Engineer: What surface does this antibody Fv cover on its target, a cytoplasmic protein from Bacteroidota?

The target sequence is: MAYLEHAHKASSSHRAEMEDSTSCGCFYCLATFTPIEIVEWIDEPNGGETAICPKCGIDSVLSSKYPIADPIFLREMNAYWF

The starting Fv is: VH: QVQLQESGPGLVKPSETLSLTCTVSGFSVRSKLVHWVRQAPGKGLEWLGVIKGNGKQEYNTPFTSRLTISVDTSKNQFSLKLSSVTAADTAVYYCARIAREDGWHWGQGTLVTVSS VL: EIVLTQSPDFQSVTPKEKVTITCRASQSDEGNFHWYQQKPDQSPKLLIKHVSIFLSGIPSRFSGSGSGTDFTLTINSLEAEDAATYYCQQEDGFRWTFGQGTKLEIK

Computed backbone of the complex, before any changes:
């Protein structure tokens, strides 16, 4: 629970983290992809930019700082938030 | 909070095109994933289709030849067109959208009656 | 394609009784199965997501269970405000399928 809430906060205002990552995962559609595939970003009012998933269009993207390669993790994030 | 409001003509004549909009308010549209569902009076829920974030649609099989779903992100509007309507298309039409903090949100629905 | 079949279609029940509604899916898709409550003249309301996960504000008398193709919604002590139509829903990728609905009336 606390970890999933912590991860959710990392899914916004995170452009530098995404660009430094080797891979990204979406916890809505469960796809993984590389940071270069991200072509749409939201400018946040409080500063920073948030990635839009290139597969499904939801702002639910995490970097490889989180265990996005583990399908259980992405499914747990999906079930908790969606 | 995200709010959705369906709007349209209320009455459509047979063989014409039913046109509806779903306007999203409360927060700016961050995602482009919107589903459309309808419910004929006294009947169950029927999924019509979805427009996804990549701009592509998926339609329920019976509607593939008659249904068009689109989005205008500059106006926070999603649109549905259903051509060649008959009395069987009389229903309450709903739009539904995911918000990453709140889950799924449904509009209040709008009744469309197909009648001469 | 995926078909969801609910049972029963209709049930008239006495307050405080236990109610069980079942939904059978033609194909397995565990975890992408949800329950909705719809009261007259209202939009459907998500009641239980992902088989058994409660939404905030849902009374504890509601529970969900199941796996594979067989899923159950249970109301452990029915209250008058629970009179509604209940729908099961499956998500398969981006496609939605609904059950035909179960209408509960209170005596």
């Amino acid at each position: 629970m606390a970890y999933l809430e912590h991860a959710h906060k990392a899914s916004s205002s995170h452009r530098a983290e995404m660009e430094d990552s080797t891979s990204c995962g979406c916890f809505y559609c469960l796809a993984t992809f590389t940071p270069i595939e991200i072509v749409e970003w939201i400018d946040e009012p409080n500063g920073g930019e948030t990635a839009i998933c290139p597969k499904c269009g939801i702002d639910s993207v995490l970097s490889s700082k989180y265990p996005i390669a583990d399908p259980i993790f992405l499914r747990e994030m999906n079930a908790y938030w969606f | 909070q995200v709010q959705l409001q369906e709007s349209g003509p209320g009455l459509v004549k047979p063989s014409e095109t039913l046109s509806l909009t779903c306007t999203v308010s409360g927060f700016s549209v961050r995602s482009k994933l919107v589903h459309w569902v309808r419910q004929a009076p006294g009947k169950g829920l029927e999924w019509l289709g979805v427009i996804k974030g990549n701009g592509k649609q998926e339609y329920n099989t019976p509607f593939t030849s008659r249904l068009t779903i689109s989005v205008d992100t500059s106006k926070n509007q999603f649109s549905l067109k259903l051509s060649s309507v008959t009395a069987a298309d009389t229903a309450v039409y709903y739009c539904a959208r995911i918000a990453r903090e709140d889950g799924w949100h449904w509009g209040q629905g709008t009744l469309v009656t197909v009648s001469s | 394609e995926i078909v969801l079949t609910q049972s029963p279609d209709f049930q008239s029940v006495t307050p405080k009784e236990k109610v069980t509604i079942t939904c059978r899916a033609s194909q397995s898709d565990e975890g992408n199965f949800h329950w909705y409550q719809q009261k007259p003249d209202q939009s459907p309301k998500l009641l239980i997501k992902h088989v058994s996960i409660f939404l905030s504000g849902i009374p504890s008398r509601f529970s969900g269970s199941g796996s594979g193709t067989d899923f159950t919604l249970t109301i452990n002590s029915l209250e008058a405000e629970d009179a509604a139509t209940y729908y099961c829903q499956q998500e398969d990728g981006f496609r939605w399928t609904f059950g035909q609905g179960t209408k509960l009336e209170i005596k």

Analyst: It covers a patch of helices, strands and loops where aromatic and aliphatic side chains lie beside acidic ones. All structures and binding effects here are predictions from modelled interfaces, not measurements. Numbering runs sequentially along each chain, and residues without a heavy-chain or light-chain label are the target's. The parent is the best design so far.

Engineer: How does heavy-chain I98G compare with the starting design?

Analyst: It is predicted to underperform by a wide margin. In CDR-H3, heavy-chain Ile98 rests against Tyr28, Ile58 and Phe82. Glycine has no side chain to cover this hydrophobic cluster, a plausible cause, though the variant has no reliable pose to inspect.

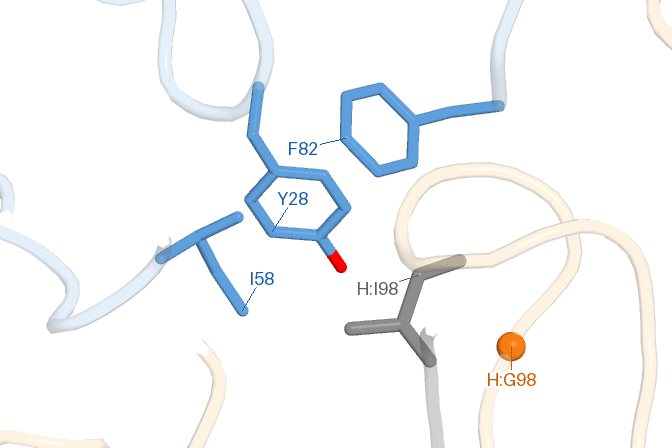
Heavy-chain I98G is overlaid on the parent's pose, with the old side chain gray, the new residue orange, and target Tyr28, Ile58 and Phe82 blue. Throughout, dashed lines are the polar contacts of just the one model drawn; the text goes by what most predictions agree on, which may be fewer bonds.

Engineer: What is expected of heavy-chain K32P+I98D with light-chain F94Y?

Analyst: Greatly diminished predicted binding. In the parent, heavy-chain Lys32 pairs with Glu40 and light-chain Phe94 touches Cys56. Burying aspartate in the hydrophobic cluster could be costly, but the new pose is uncertain and no single replacement can be blamed.

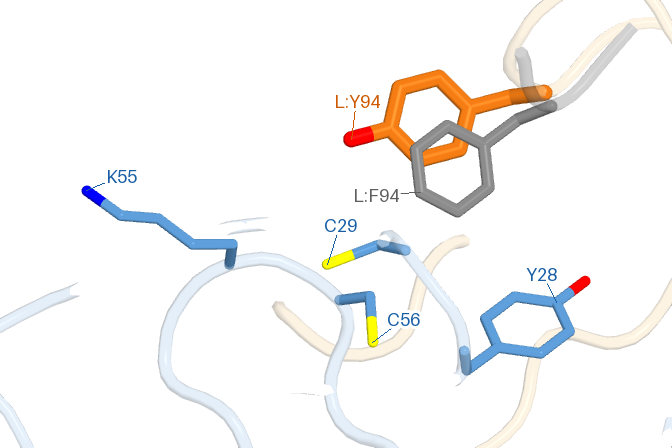
Light-chain F94Y is overlaid on the parent's pose beside target Tyr28, Cys29, Lys55 and Cys56.

Engineer: What's the likely effect of heavy-chain R100K?

Analyst: A predicted gain, making this the parent. Lysine in this CDR-H3 position keeps arginine's hydrogen bonds to Ser11 and the Asp59 backbone. It gives up the Asp59 salt bridge in this model but adds contacts with His8, Ser12 and Phe82, so the slimmer cation may fit better.

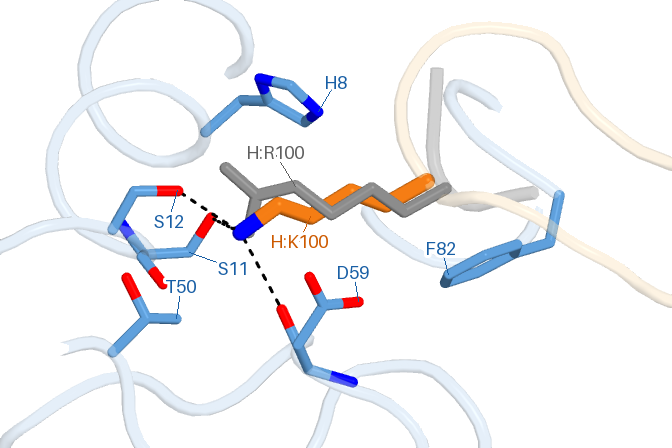
Heavy-chain R100K is shown with target His8, Ser11, Ser12, Asp59 and Phe82.

Engineer: How does heavy-chain S31P fare against that parent?

Analyst: It is predicted to outperform it and is carried forward. The CDR-H1 serine touches Ile58, whereas proline has no stable contact. The pose shifts, bringing heavy-chain Lys52 and Asn54 to Glu40 while contacts with Ile42 and Ala79 drop away. Proline may act indirectly, by restricting the loop's shape.

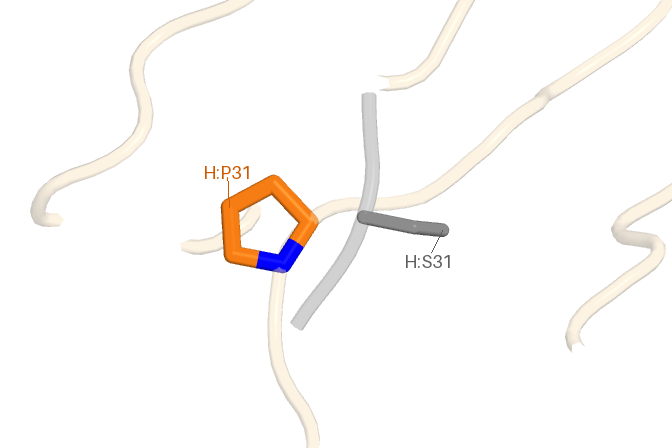
Heavy-chain S31P is shown with the old binder overlaid on the new pose.

Engineer: What outcome is expected from heavy-chain S28K?

Analyst: Predicted binding is about unchanged, so the parent stays. Neither side chain engages the target steadily from this CDR-H1 position. Heavy-chain Asn54 loses its hydrogen bond to Glu40 at no apparent cost.

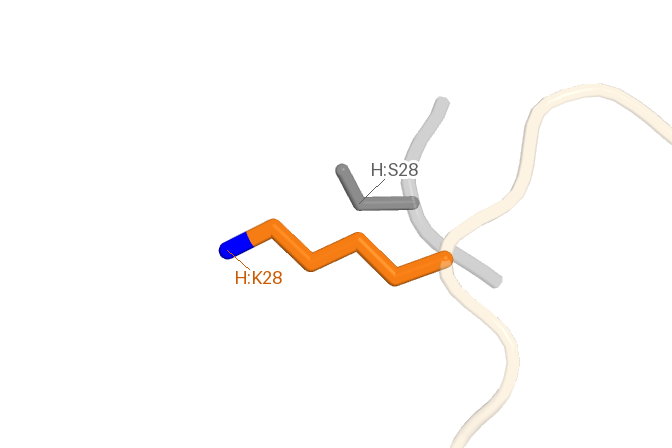
Heavy-chain S28K is shown with the old binder overlaid on the new pose.

Engineer: What is heavy-chain K32G likely to do?

Analyst: No real change is predicted, and it is not kept. In this parent, heavy-chain Lys32 of CDR-H1 forms a salt bridge with Asp59. Glycine loses it, but heavy-chain Arg30 picks one up and heavy-chain Glu101 no longer crowds that acid with a like charge, which may compensate.

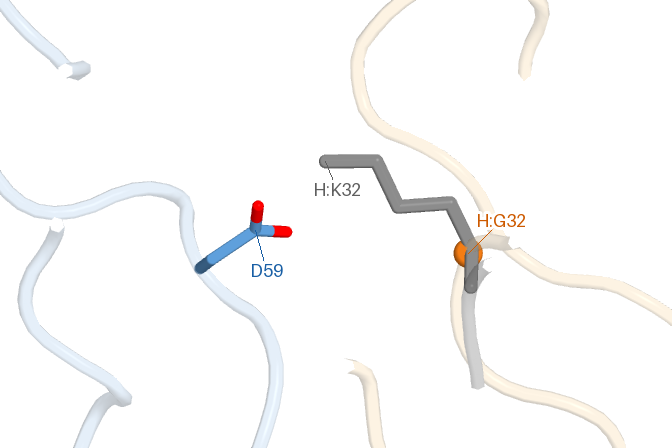
Heavy-chain K32G is shown with target Asp59.

Engineer: How does heavy-chain K32G+G55R with light-chain L55M compare?

Analyst: It is predicted to outperform the parent, and all three replacements carry forward. The pose shifts, and heavy-chain Arg55 in CDR-H2 takes over the Glu40 salt bridge from heavy-chain Lys52. Heavy-chain Arg30 gains Ile42 and the Asp59 bridge, heavy-chain Gly32 grazes Ile58, and light-chain Met55 has no steady contact. Since K32G alone is neutral, the new arginine is a plausible contributor, but its effect is not isolated.

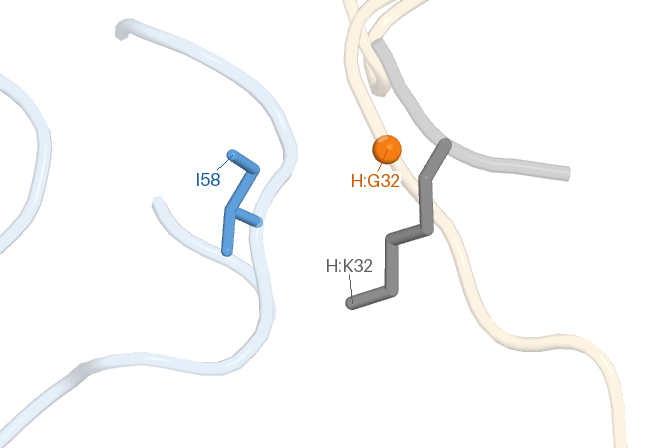
Heavy-chain K32G is shown near target Ile58, with the old binder overlaid on the new pose.

Engineer: What is expected of heavy-chain R55Y+K100H with light-chain K49E?

Analyst: Sharply diminished predicted binding. Tyrosine loses the Glu40 salt bridge. Heavy-chain Lys100 bridges to Asp59 in this parent, and histidine keeps hydrogen bonds there without the charge pairing. Light-chain Glu49 leaves Phe82 and only brushes Asn78. Removing positive charge against an acidic surface may explain their joint effect.

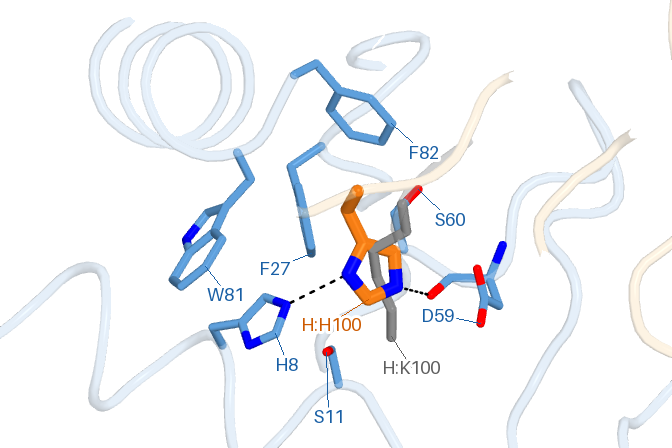
Heavy-chain K100H is shown with target His8, Ser11, Asp59, Trp81 and Phe82.

Engineer: What's the likely effect of heavy-chain R30Y?

Analyst: A large predicted loss. This CDR-H1 arginine lies against Ile42 and pairs with both Glu44 and Asp59. Neutral tyrosine only skims Ile42 and Glu44, and the shifted pose loses contacts with Tyr28 and Cys56. Bulk apparently cannot substitute for the charge.

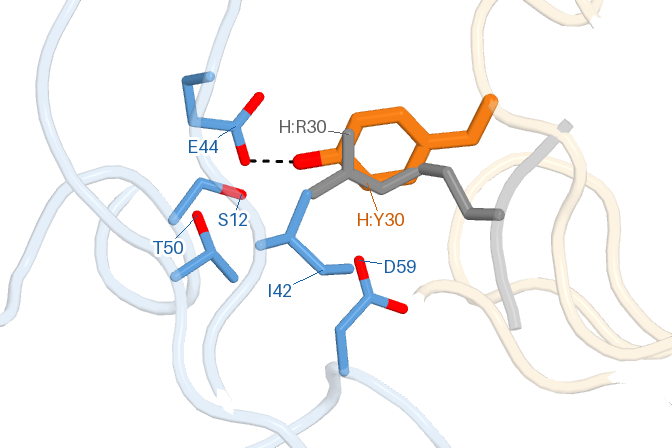
Heavy-chain R30Y is shown with target Ile42, Glu44 and Asp59.

Engineer: How does light-chain N32A+I53F+F94M measure up?

Analyst: It is predicted to underperform the parent. Alanine in CDR-L1 loses a hydrogen bond to Asn78, and phenylalanine in CDR-L2 loses isoleucine's contact with Ala79. Methionine in CDR-L3 still covers Tyr28, Cys29 and Cys56, so suspicion falls on the first two, though neither is tested alone.

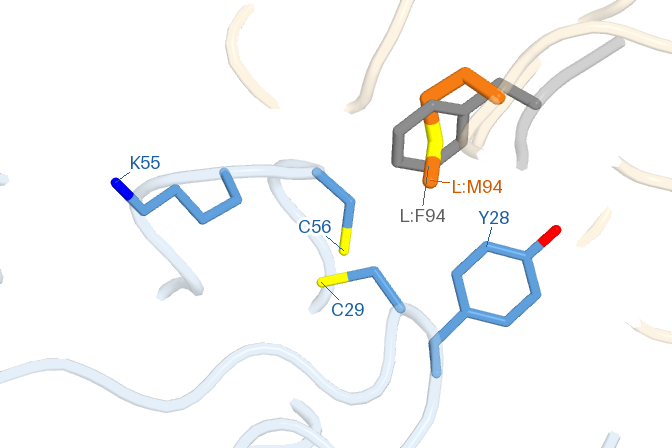
Light-chain F94M is shown with target Tyr28, Cys29, Lys55 and Cys56.

Engineer: What outcome is expected from heavy-chain R30S?

Analyst: Much weaker predicted binding. Serine holds none of arginine's contacts with Ile42, Glu44 or Asp59, and the pose shifts. With both a small and a large neutral residue faring badly, this position seems to need reach and positive charge.

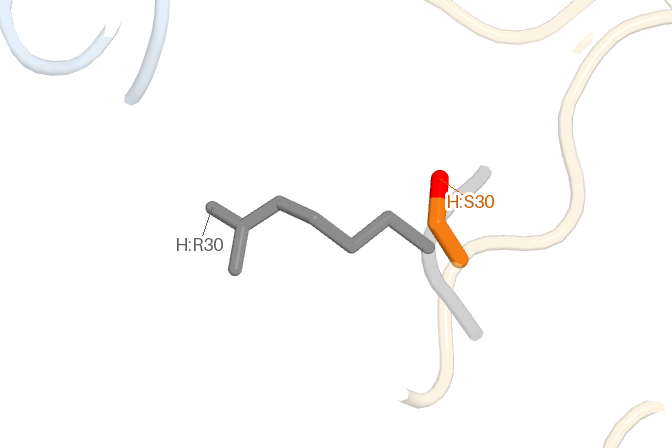
Heavy-chain R30S is shown with the old binder overlaid on the new pose.

Engineer: What is heavy-chain K100D likely to do?

Analyst: A loss in binding is predicted. Aspartate still touches His8 and Phe82, but it drops the Ser11 hydrogen bond and puts a negative charge beside Asp59. An attraction probably becomes a repulsion.

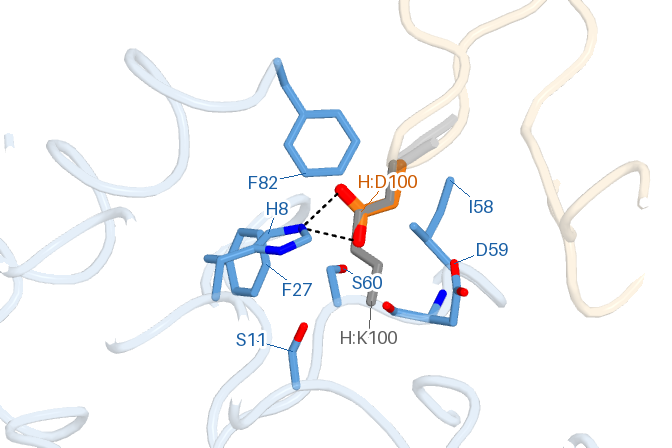
Heavy-chain K100D is shown with target His8, Ser11, Asp59 and Phe82.

Engineer: How does light-chain K49G compare with the parent?

Analyst: It is expected to underperform. This framework lysine leans on Phe82, which glycine cannot reach. The pose moves and heavy-chain contacts with Ile42 and Tyr28 disappear, suggesting that the lysine helps seat the whole Fv.

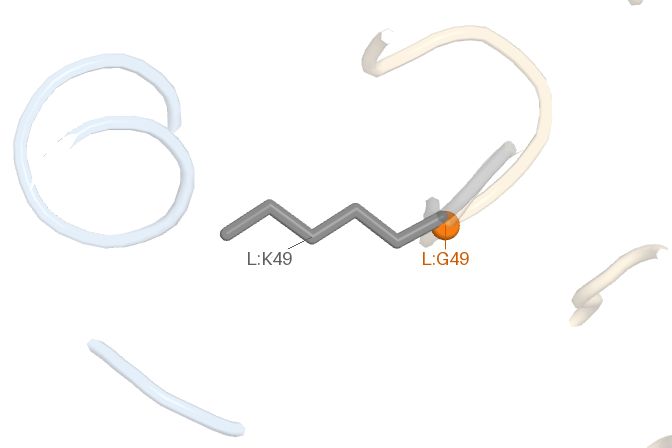
Light-chain K49G is shown with the old binder overlaid on the new pose.

Engineer: What is expected of heavy-chain G53T?

Analyst: Diminished predicted binding. The CDR-H2 glycine makes a backbone-to-backbone hydrogen bond with Cys56. Threonine instead touches Ile42 and Asp59 and bonds to the Gly57 backbone, while the pose shifts and heavy-chain Arg30 and Pro31 leave Ile42. The added side chain may prevent the loop's original close approach.

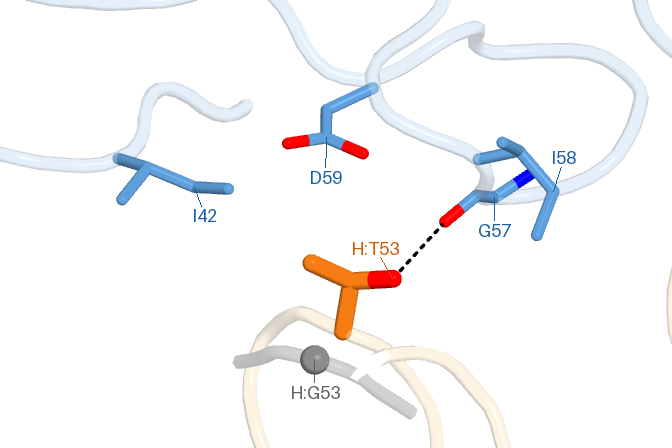
Heavy-chain G53T is shown near target Ile42, Gly57, Ile58 and Asp59, with the old binder overlaid on the new pose.

Engineer: What's the likely effect of heavy-chain L33V+N54T with light-chain E91W?

Analyst: A large predicted loss. The shorter valine keeps Ile58 but loses Tyr28. Threonine trades asparagine's hydrogen bonds to the Pro54 and Lys55 backbones for contact with Ile52. Tryptophan covers Tyr28, Cys56 and Ile58, where glutamate only grazes Tyr28. That extra packing does not rescue the combination, and the individual effects remain unresolved.

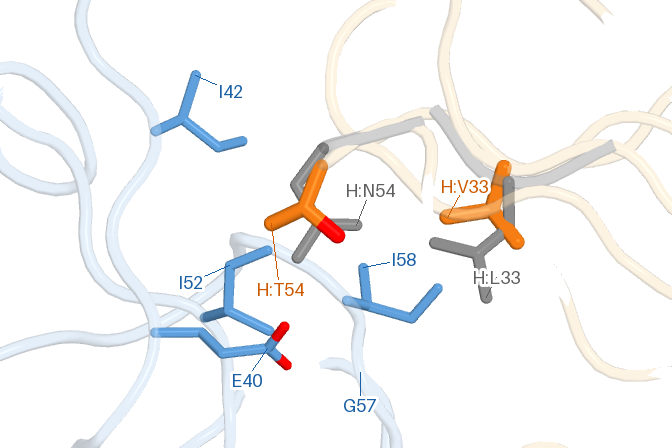
Heavy-chain L33V+N54T is shown near target Glu40, Ile42, Ile52, Gly57 and Ile58, with the old binder overlaid on the new pose.

Engineer: How does heavy-chain R30N+P31W+R55H fare?

Analyst: It is predicted to fall far below the parent. The old residues supply salt bridges to Glu40, Glu44 and Asp59 and packing against Ile42. None of the new ones holds a steady contact, and the pose shifts. This fits the other losses of heavy-chain Arg30, though all three replacements may contribute.

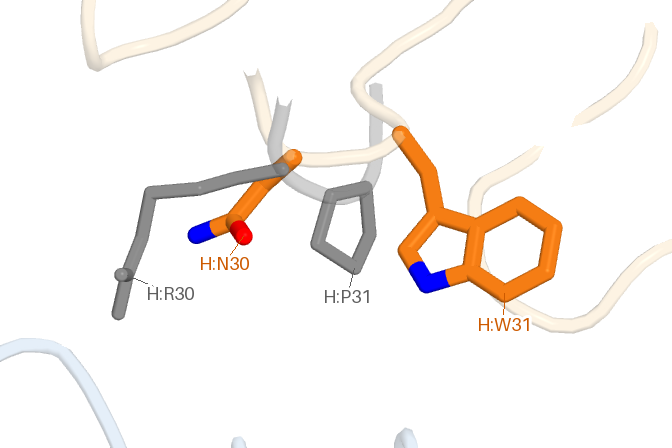
Heavy-chain R30N+P31W is shown with the old binder overlaid on the new pose.

Engineer: Which design comes out best overall?

Analyst: The one carrying heavy-chain S31P+K32G+G55R+R100K and light-chain L55M. Its modelled interface is confident, and it is predicted to bind far better than the start.

Its sequence is: VH: QVQLQESGPGLVKPSETLSLTCTVSGFSVRPGLVHWVRQAPGKGLEWLGVIKGNRKQEYNTPFTSRLTISVDTSKNQFSLKLSSVTAADTAVYYCARIAKEDGWHWGQGTLVTVSS VL: EIVLTQSPDFQSVTPKEKVTITCRASQSDEGNFHWYQQKPDQSPKLLIKHVSIFMSGIPSRFSGSGSGTDFTLTINSLEAEDAATYYCQQEDGFRWTFGQGTKLEIK

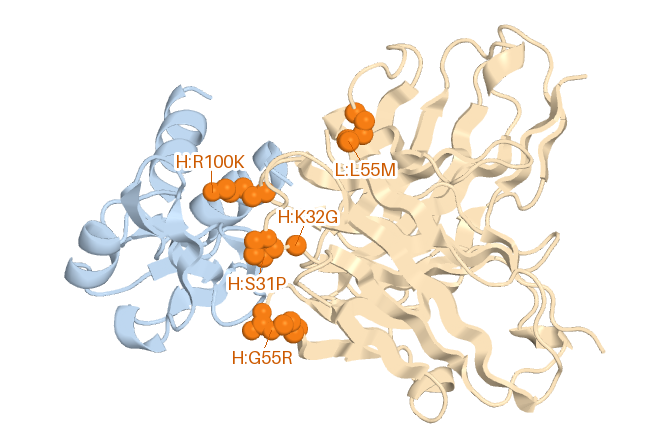
The final complex shows the target in pale blue and the binder in pale orange, with side chains that differ from the start as orange spheres.

Engineer: What does this target want from a binder?

Analyst: The predictions favor long, positive side chains facing its acids: heavy-chain Arg30 at Glu44 and Asp59, heavy-chain Lys100 at Asp59 and, less certainly, heavy-chain Arg55 at Glu40. Added charge that reaches no partner, as at heavy-chain position 28, brings no benefit.

They also favor covering Tyr28, Ile58 and Phe82. Single replacements support hydrophobic heavy-chain Ile98 and the long side chain of light-chain Lys49, while heavy-chain Leu33 is tested only in combination. For loop shape, they prefer proline at heavy-chain position 31 and glycine at 53.

They disfavor neutral replacements for heavy-chain Arg30, an acid at heavy-chain position 100, stripping the side chains that meet Phe82, and adding bulk where the heavy-chain backbone meets Cys56.